How does one small protein meet charged side chains, exposed backbone and greasy surface all at once? This site on 6,7-dimethyl-8-ribityllumazine synthase presents all three, across helices, a strand and a loop.

The target sequence: MVALGLVVAQFNKERPVTHEMESRARDAADEAGAEILETIEVPGSYDTPLAADRLARRPEIDAVAVLGAIVTGDTDHDRVIADSAAGRLTDVSLDRDTPVTLGITGPGMSQAEAEERTHHGASAVRSAISLAEELDTL

The starting nanobody: QVKLEESGGGLVQAGGSLRLSCAASGSPQGLYDMGWFRQAPGKEREFVADIDVYYGYEYYADSVKGRFTIYRDNYKNTVYLQMNSLKPEDTAVYYCNAYNPGLLMNYWGQGTQVTVSS

Backbone model:
């Protein structure tokens, strides 16, 4: 049984799209028979690498899924956030030899469009489970 | 760089069918969630359907469930939207979207017009 860590980044406290993403992620884990051992909420995508690193260090966690949305409305700023988060999260995965998958919407879409893509939370969890299982056979 | 080319739009009578195609180039097949959004005049662009990169799960907006079907041809790196039982309220510019979850990269096509007459 795959054991997961979950990181949830909050971008818009009034319309928290990531709460619905989290609900979808938990449904996907339940459907696959995986367990989410710990969830860490962080203020934004810049904070996700530290949280993911803390979860990936735990020997009982087989993979980490990171949920978030990058929809600040400043296109250059959003691109910088996305590049930094994706790059640092990849480093965490390699450094800890642990799958880290991204269920992050944006940049390049509106808040309303991001609210319609919460199923990416489920996709991130499914990907994390699949990769953990595949790597276990090595 | 990913490039998306939509085709298959046009004018159709209510109750009719159209099939949209979106060919992706410049990317490996299977690394992108691919799908469709649409924008009617004076409205925000809205989600229609997509198909996820890992398991091929299909997701649909409620307004199109049962009428639209999304599917992917892995050999052609192309996603299709089969639109049946079309209604005038389906009139919009339809945009292909590709999303790479590993790179956090969204790509948009230029759009194809669908017009449903009553």
């Amino acid at each position: 049984m795959v054991a997961l860590g979950l990181v949830v980044a909050q971008f818009n406290k009034e319309r928290p799209v990531t709460h619905e993403m989290e609900s979808r992620a938990r449904d996907a884990a339940d459907e696959a028979g995986a367990e989410i051992l710990e969830t860490i909420e962080v203020p934004g995508s810049y904070d996700t690498p530290l949280a993911a690193d803390r979860l990936a260090r735990r020997p009982e966690i087989d993979a980490v899924a990171v949920l978030g949305a990058i929809v600040t409305g400043d296109t250059d700023h959003d691109r910088v956030i996305a590049d930094s988060a994706a790059g640092r999260l990849t480093d965490v995965s390699l450094d800890r030899d642990t799958p880290v998958t991204l269920g992050i919407t944006g940049p390049g879409m509106s808040q309303a469009e991001a609210e319609e893509r919460t199923h990416h939370g489920a996709s991130a969890v499914r990907s994390a489970i699949s990769l953990a299982e595949e790597l276990d056979t090595l | 760089q990913v490039k998306l080319e939509e085709s298959g739009g046009g004018l159709v009578q209510a109750g009719g069918s159209l099939r949209l195609s979106c060919a992706a180039s410049g990317s490996p097949q299977g690394l992108y969630d691919m799908g469709w959004f649409r924008q009617a005049p004076g409205k925000e662009r809205e989600f229609v359907a997509d198909i996820d990169v890992y398991y091929g799960y299909e997701y649909y907006a409620d307004s199109v469930k049962g009428r639209f079907t999304i599917y992917r041809d892995n050999y052609k790196n192309t996603v299709y939207l089969q639109m049946n039982s079309l209604k005038p309220e389906d009139t919009a510019v339809y945009y292909c979207n590709a999303y790479n979850p590993g790179l956090l990269m969204n790509y948009w096509g230029q759009g194809t017009q669908v017009t449903v007459s009553s």

Every structure and effect here is computed rather than measured, and may not reflect real binding. Numbering is sequential along each chain, without an antibody scheme. All substitutions are in the binder, and each trial builds on, and is compared with, the best design so far.

## Positions 52 and 103

Asp52 hydrogen-bonds to target Ser123, and Leu103 grazes target Arg79. Would Asp52 to Glu with Leu103 to Arg mature affinity? No, predicted affinity erodes. No reliable pose emerges, though an arginine near target Arg79 might be repelled.

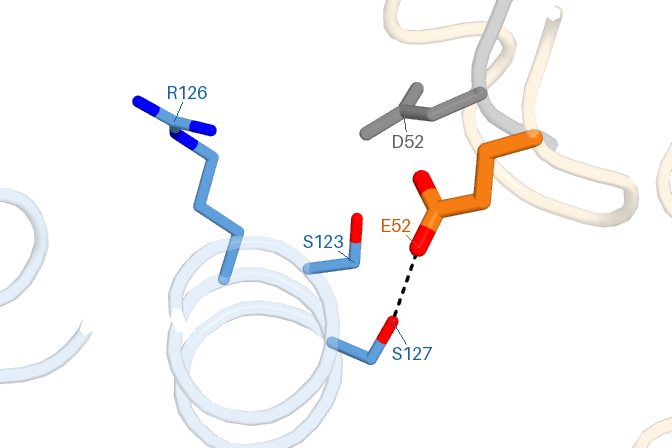
Asp52 to Glu near target Ser123, Arg126 and Ser127, with the old side chain gray, the new one orange and target residues blue. These views use one predicted model apiece and draw its polar contacts as dashes; some don't hold up in repeat predictions, and the text doesn't count them.

## Positions 55 and 104

Tyr55 rests on target Ser130, while Leu104 nestles among target Ala82, Ala86, Leu102 and Ile104. Do Tyr55 to Asp and Leu104 to Ile damage binding? They do; modelled binding suffers. The pose is uncertain, but trading a packing ring for a charge may be costly.

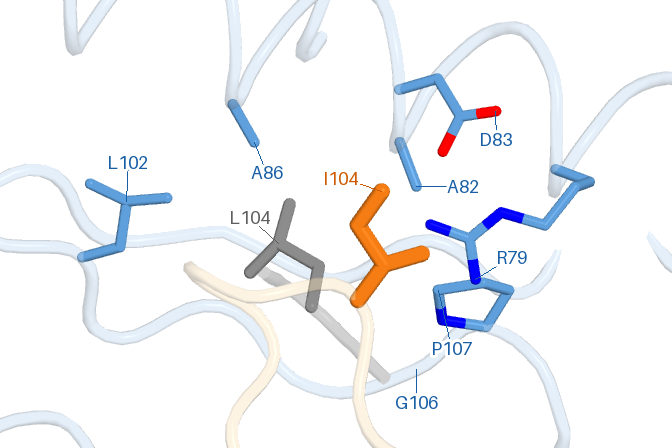
Leu104 to Ile, overlaid on the earlier pose, near target Ala82, Ala86 and Leu102.

## Positions 54, 99, 101 and 104

Tyr99 hydrogen-bonds to the backbone of target Ile104 and lies against target His120; Tyr54 and Pro101 brush target Ser127 and Leu102, respectively. What should we expect from Tyr54 to Asp, Tyr99 to Asp, Pro101 to Asn and, in the greasy patch, Leu104 to Met? Binding is predicted to be impaired. The model cannot place this variant confidently; aspartate may be too short to do Tyr99's job.

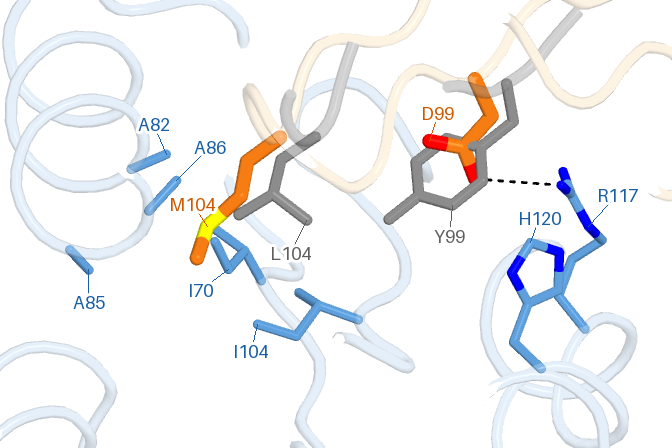
Leu104 to Met and Tyr99 to Asp near target Ala82, Ile104 and His120.

## Positions 52 and 97

Asp52 and Asn97 hydrogen-bond to target Ser123 and Arg117, respectively. Are Asp52 to Asn and Asn97 to Met likely to hurt? Yes, the prediction is that they do. No dependable pose shows why, though methionine is a poor hydrogen-bond partner for arginine.

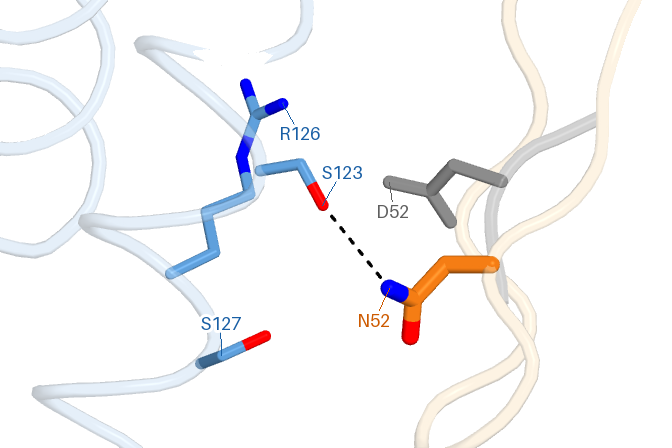
Asp52 to Asn near target Ser123, Arg126 and Ser127.

## Positions 33, 59, 99 and 104

Asp33 skims target His120, and Tyr59 touches target His119 and hydrogen-bonds to target Arg126. Tyr99 and Leu104 hold the target strand. Do Asp33 to Ile, Tyr59 to Arg, Tyr99 to Leu and Leu104 to Phe help, hurt or do neither? They hurt predicted binding badly. The pose is unresolved, but losing both tyrosine hydroxyls plausibly contributes.

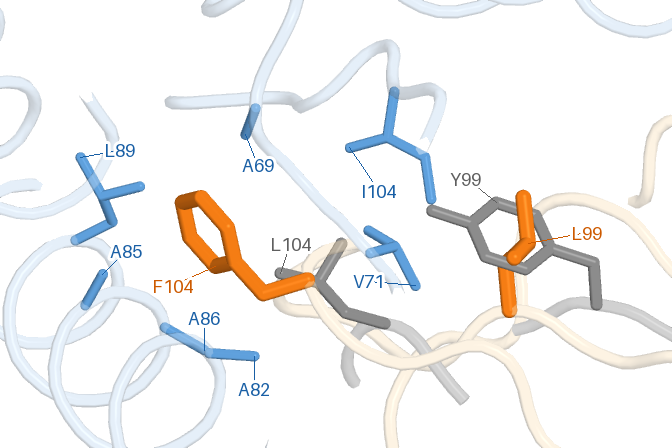
Leu104 to Phe and Tyr99 to Leu near target Ala82, Ala86 and Ile104.

## Positions 50 and 55

Asp50 makes a salt bridge with target Arg117 and a hydrogen bond with target His119; Tyr55 lies on target Ser130. Is the effect of Asp50 to Asn with Tyr55 to His positive, negative or null? About null in the model, so the starting design stays. Asn50 keeps only packing against target His119, while His55 bonds to the backbone of target Arg126. Either the salt bridge matters little or the new bond compensates.

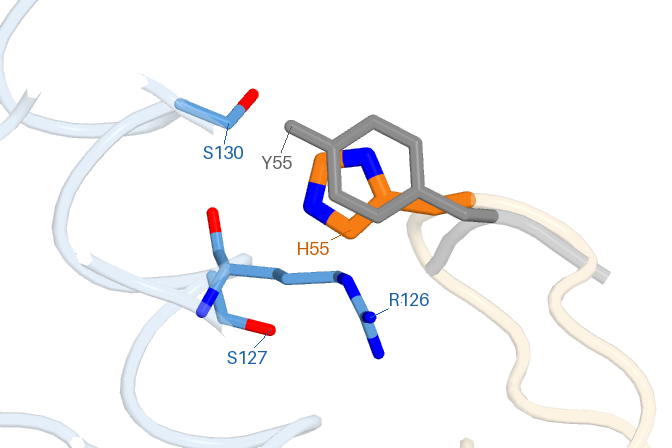
Tyr55 to His near target Arg126, Ser127 and Ser130.

## Positions 33, 101, 105 and 106

Asp33, Pro101 and Met105 only graze target His120, Leu102 and Arg79, respectively, and Asn106 bonds to the backbone of target Pro107. Would Asp33 to Leu, Pro101 to Phe, Met105 to Arg and Asn106 to Glu mature affinity? Yes, predicted affinity improves, and all four carry forward.

Leu33 and Phe101 both settle against target His120 and Ser123, and Glu106 forms a salt bridge with target Arg117. Added packing and charge pairing probably outweigh two drawbacks: Arg105 lies against the like-charged target Arg79, and framework Phe37 and Arg45 leave target Glu113. No single substitution can claim the gain.

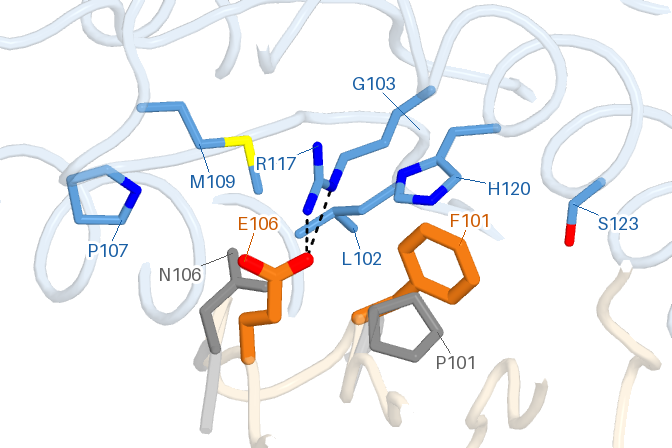
Asn106 to Glu and Pro101 to Phe near target Arg117, His120 and Ser123.

## Positions 99 and 104

Tyr99 now bonds to the target backbone at Ile104 and Gly106, and Leu104 touches target Ala82, Ala86 and Ile104. Do Tyr99 to Thr and Leu104 to Ile damage binding? They do; computed binding suffers severely. No trustworthy pose results, but threonine probably cannot span the distance to that backbone.

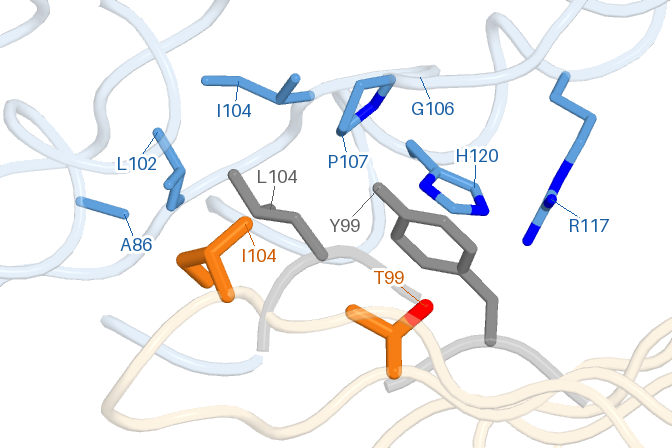
Leu104 to Ile and Tyr99 to Thr near target Ile104, Gly106 and His120.

## Positions 50 and 103

Asp50 hydrogen-bonds to target His119, and the backbone of Leu103 to target Arg79. What should we expect from Asp50 to Glu with Leu103 to Ser? Binding is predicted to improve, and both carry forward.

Glu50 bonds to both target His119 and His120, while Ser103 keeps the backbone bond. Elsewhere, Tyr55 gains a hydrogen bond to target Glu134, and Phe101 moves onto target Ser127. Glutamate's reach may help, as may shedding a little-used greasy side chain.

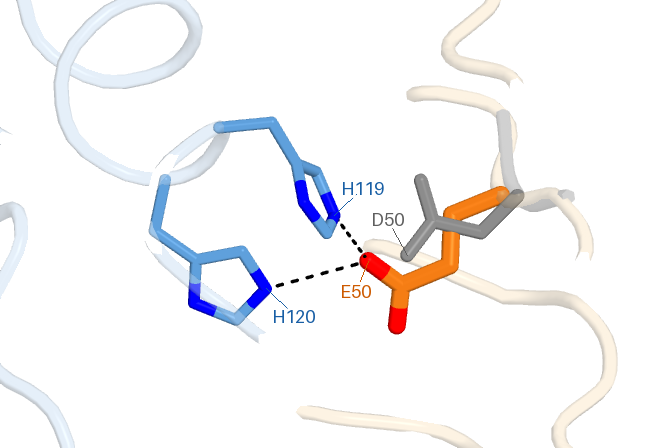
Asp50 to Glu near target His119 and His120.

## Positions 54, 55, 104 and 106

Tyr54 brushes target Glu134, Tyr55 bonds to it, Leu104 occupies the greasy patch, and Glu106 pairs with target Arg117. Are Tyr54 to Leu, Tyr55 to Thr, Leu104 to Trp and Glu106 to Val likely to hurt? Yes, and greatly, the model predicts.

Trp104 reaches further, to target Phe11 and Ile70, but Val106 cannot keep the salt bridge, Thr55 lets go of target Glu134, and Tyr99 loses its bond to target Ile104. Extra hydrophobic contact apparently cannot repay these polar losses.

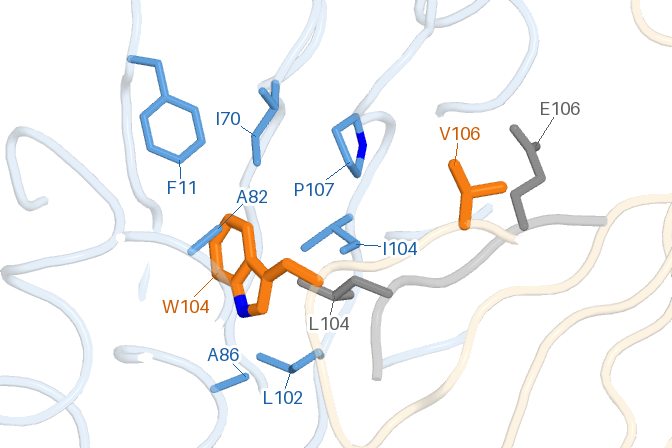
Leu104 to Trp and Glu106 to Val near target Phe11, Ile70 and Pro107.

## Positions 50, 54, 102 and 105

Glu50 holds the target histidines, and Arg105 pairs with target Asp83. Tyr54 skims target Glu134, as Gly102 does target Ala86 and Leu102. Do Glu50 to Pro, Tyr54 to Glu, Gly102 to Glu and Arg105 to Phe help, hurt or do neither? They hurt modelled binding sharply. Without a reliable pose we can only infer a cause: proline and phenylalanine cannot supply those polar bonds.

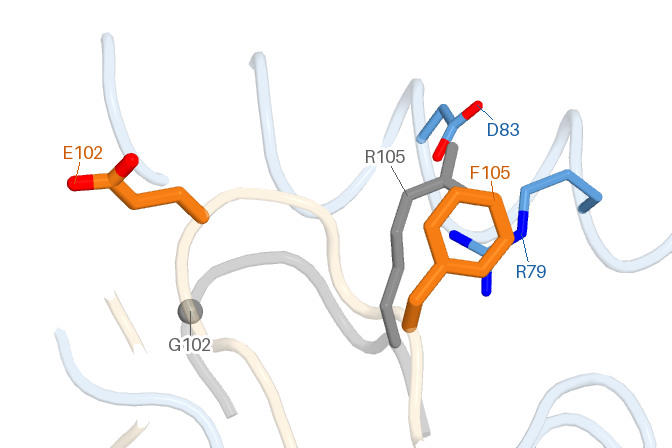
Arg105 to Phe and Gly102 to Glu, overlaid on the earlier pose, near target Arg79 and Asp83.

## Positions 102 and 104

Gly102 borders the patch where Leu104 meets target Ala82, Leu102 and Ile104. Is the effect of Gly102 to Ser with Leu104 to Ile positive, negative or null? Roughly null, by prediction, and neither is kept. The new isoleucine preserves leucine's contacts, which suggests that its earlier losses owed more to the accompanying substitutions.

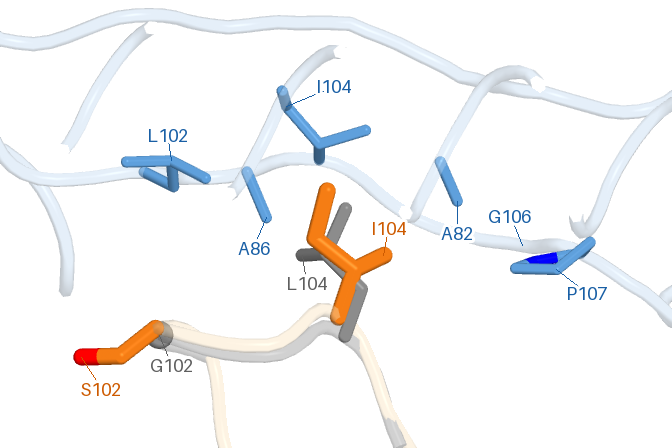
Leu104 to Ile and Gly102 to Ser near target Ala82, Ala86 and Leu102.

## Positions 33, 54, 57 and 59

Leu33 touches target His120, Tyr54 grazes target Glu134, and Tyr57 and Tyr59 hydrogen-bond to target Ser130 and Arg126, respectively. Would Leu33 to Glu, Tyr54 to Leu, Tyr57 to Phe and Tyr59 to Leu mature affinity? No, expected affinity erodes steeply. The placement is uncertain, but the target helix may favor those hydroxyls and a nonpolar neighbor for its His120.

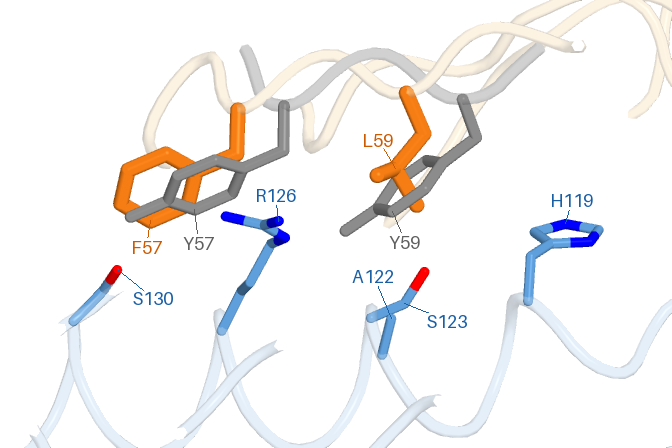
Tyr59 to Leu and Tyr57 to Phe near target His119, Arg126 and Ser130.

## Positions 33, 50, 52 and 55

Leu33 and Glu50 meet the target histidines, while Asp52 bonds to target Ser127 and Tyr55 to target Glu134. Do Leu33 to Met, Glu50 to Asp, Asp52 to Glu and Tyr55 to Asn damage binding? They don't; predicted binding is stable, though none is kept.

Met33 and Asp50 retain the histidine contacts, so glutamate's length seems dispensable at position 50. Glu52 pairs with target Arg126 and Asn55 bonds to target Ser130, perhaps offsetting the lost ring.

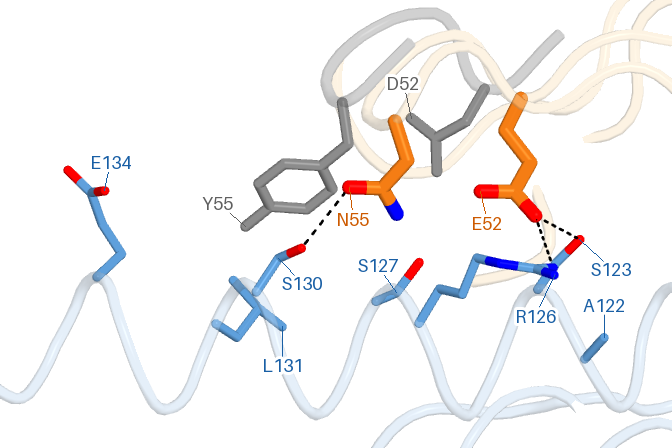
Tyr55 to Asn and Asp52 to Glu near target Ser123, Arg126 and Ser130.

## Positions 33, 55, 99 and 104

Leu33 and Tyr55 lie along the target helix, Tyr99 grips target backbone, and Leu104 sits in the greasy patch. What should we expect from Leu33 to Met, Tyr55 to Asp, Tyr99 to Val and Leu104 to Ile? Binding is predicted to be impaired. The pose shifts, and although Asp55 pairs with target Arg126, Val99 loses the backbone bonds, again hinting that tyrosine matters there.

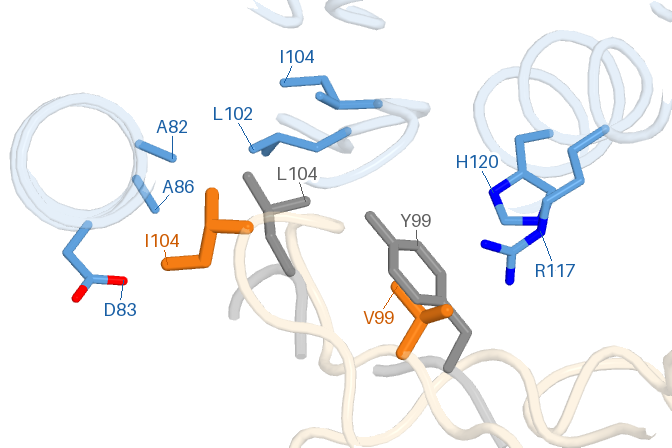
Leu104 to Ile and Tyr99 to Val near target Ala82, Ile104 and His120.

## Positions 103 and 104

Ser103 and Leu104 both bond through their backbones to target Arg79. Are Ser103 to Arg and Leu104 to Ile likely to hurt? Yes, the modelled interaction weakens. Both bonds vanish, and Arg103 merely brushes target Asp83. Since isoleucine is tolerated alongside Ser102, arginine is the likelier cause, perhaps through repulsion from target Arg79.

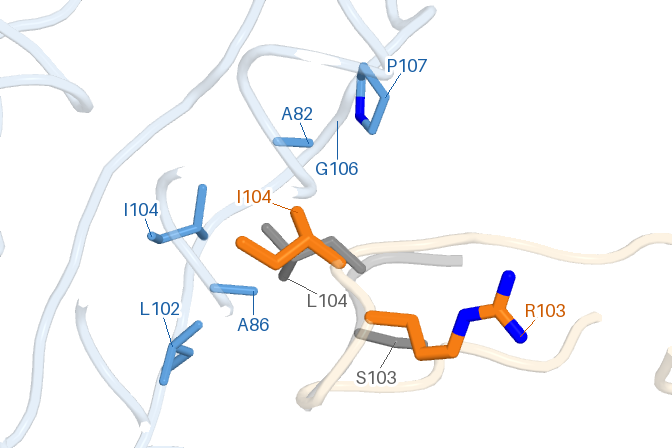
Leu104 to Ile and Ser103 to Arg near target Ala82, Ala86 and Leu102.

## Positions 54, 55, 102 and 105

Tyr54 skims target Glu134, Tyr55 bonds to it, Gly102 borders the greasy patch, and Arg105 pairs with target Asp83. Do Tyr54 to His, Tyr55 to Lys, Gly102 to Lys and Arg105 to Gly help, hurt or do neither? They hurt predicted binding greatly. No convincing pose appears; a lost salt bridge and crowding at position 102 are possible causes.

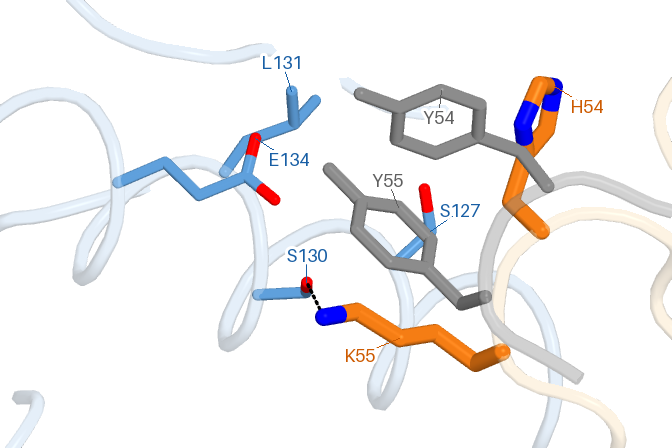
Tyr55 to Lys and Tyr54 to His near target Ser127, Ser130 and Glu134.

## What this target wants

The best design overall: QVKLEESGGGLVQAGGSLRLSCAASGSPQGLYLMGWFRQAPGKEREFVAEIDVYYGYEYYADSVKGRFTIYRDNYKNTVYLQMNSLKPEDTAVYYCNAYNFGSLREYWGQGTQVTVSS

It carries Leu33, Glu50, Phe101, Ser103, Arg105 and Glu106, and is predicted to bind far better than the start, with moderate confidence in its interface.

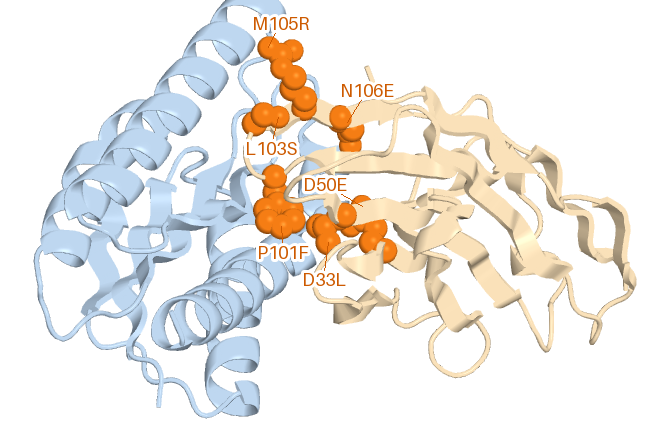
The final complex, with the target pale blue, the binder pale orange and side chains that differ from the start as orange spheres.

In the binder's CDR3 loop, the predictions favor tyrosine at 99 to reach target backbone, and leucine or possibly isoleucine at 104 for the greasy patch. Around these they favor Phe101 against the helix, small residues at 102 and 103, and Arg105 and Glu106 opposite target Asp83 and Arg117.

Along the target helix, they favor a nonpolar side chain at binder position 33, an acid at 50 for the histidines, hydrogen-bond partners at 52 and 55, and tyrosines at 57 and 59.

They disfavor shrinking Tyr99, placing arginine at 103 or a long charged residue at 102, and trading polar bonds for hydrophobic bulk. Because the substitutions always come in groups, each preference remains an inference.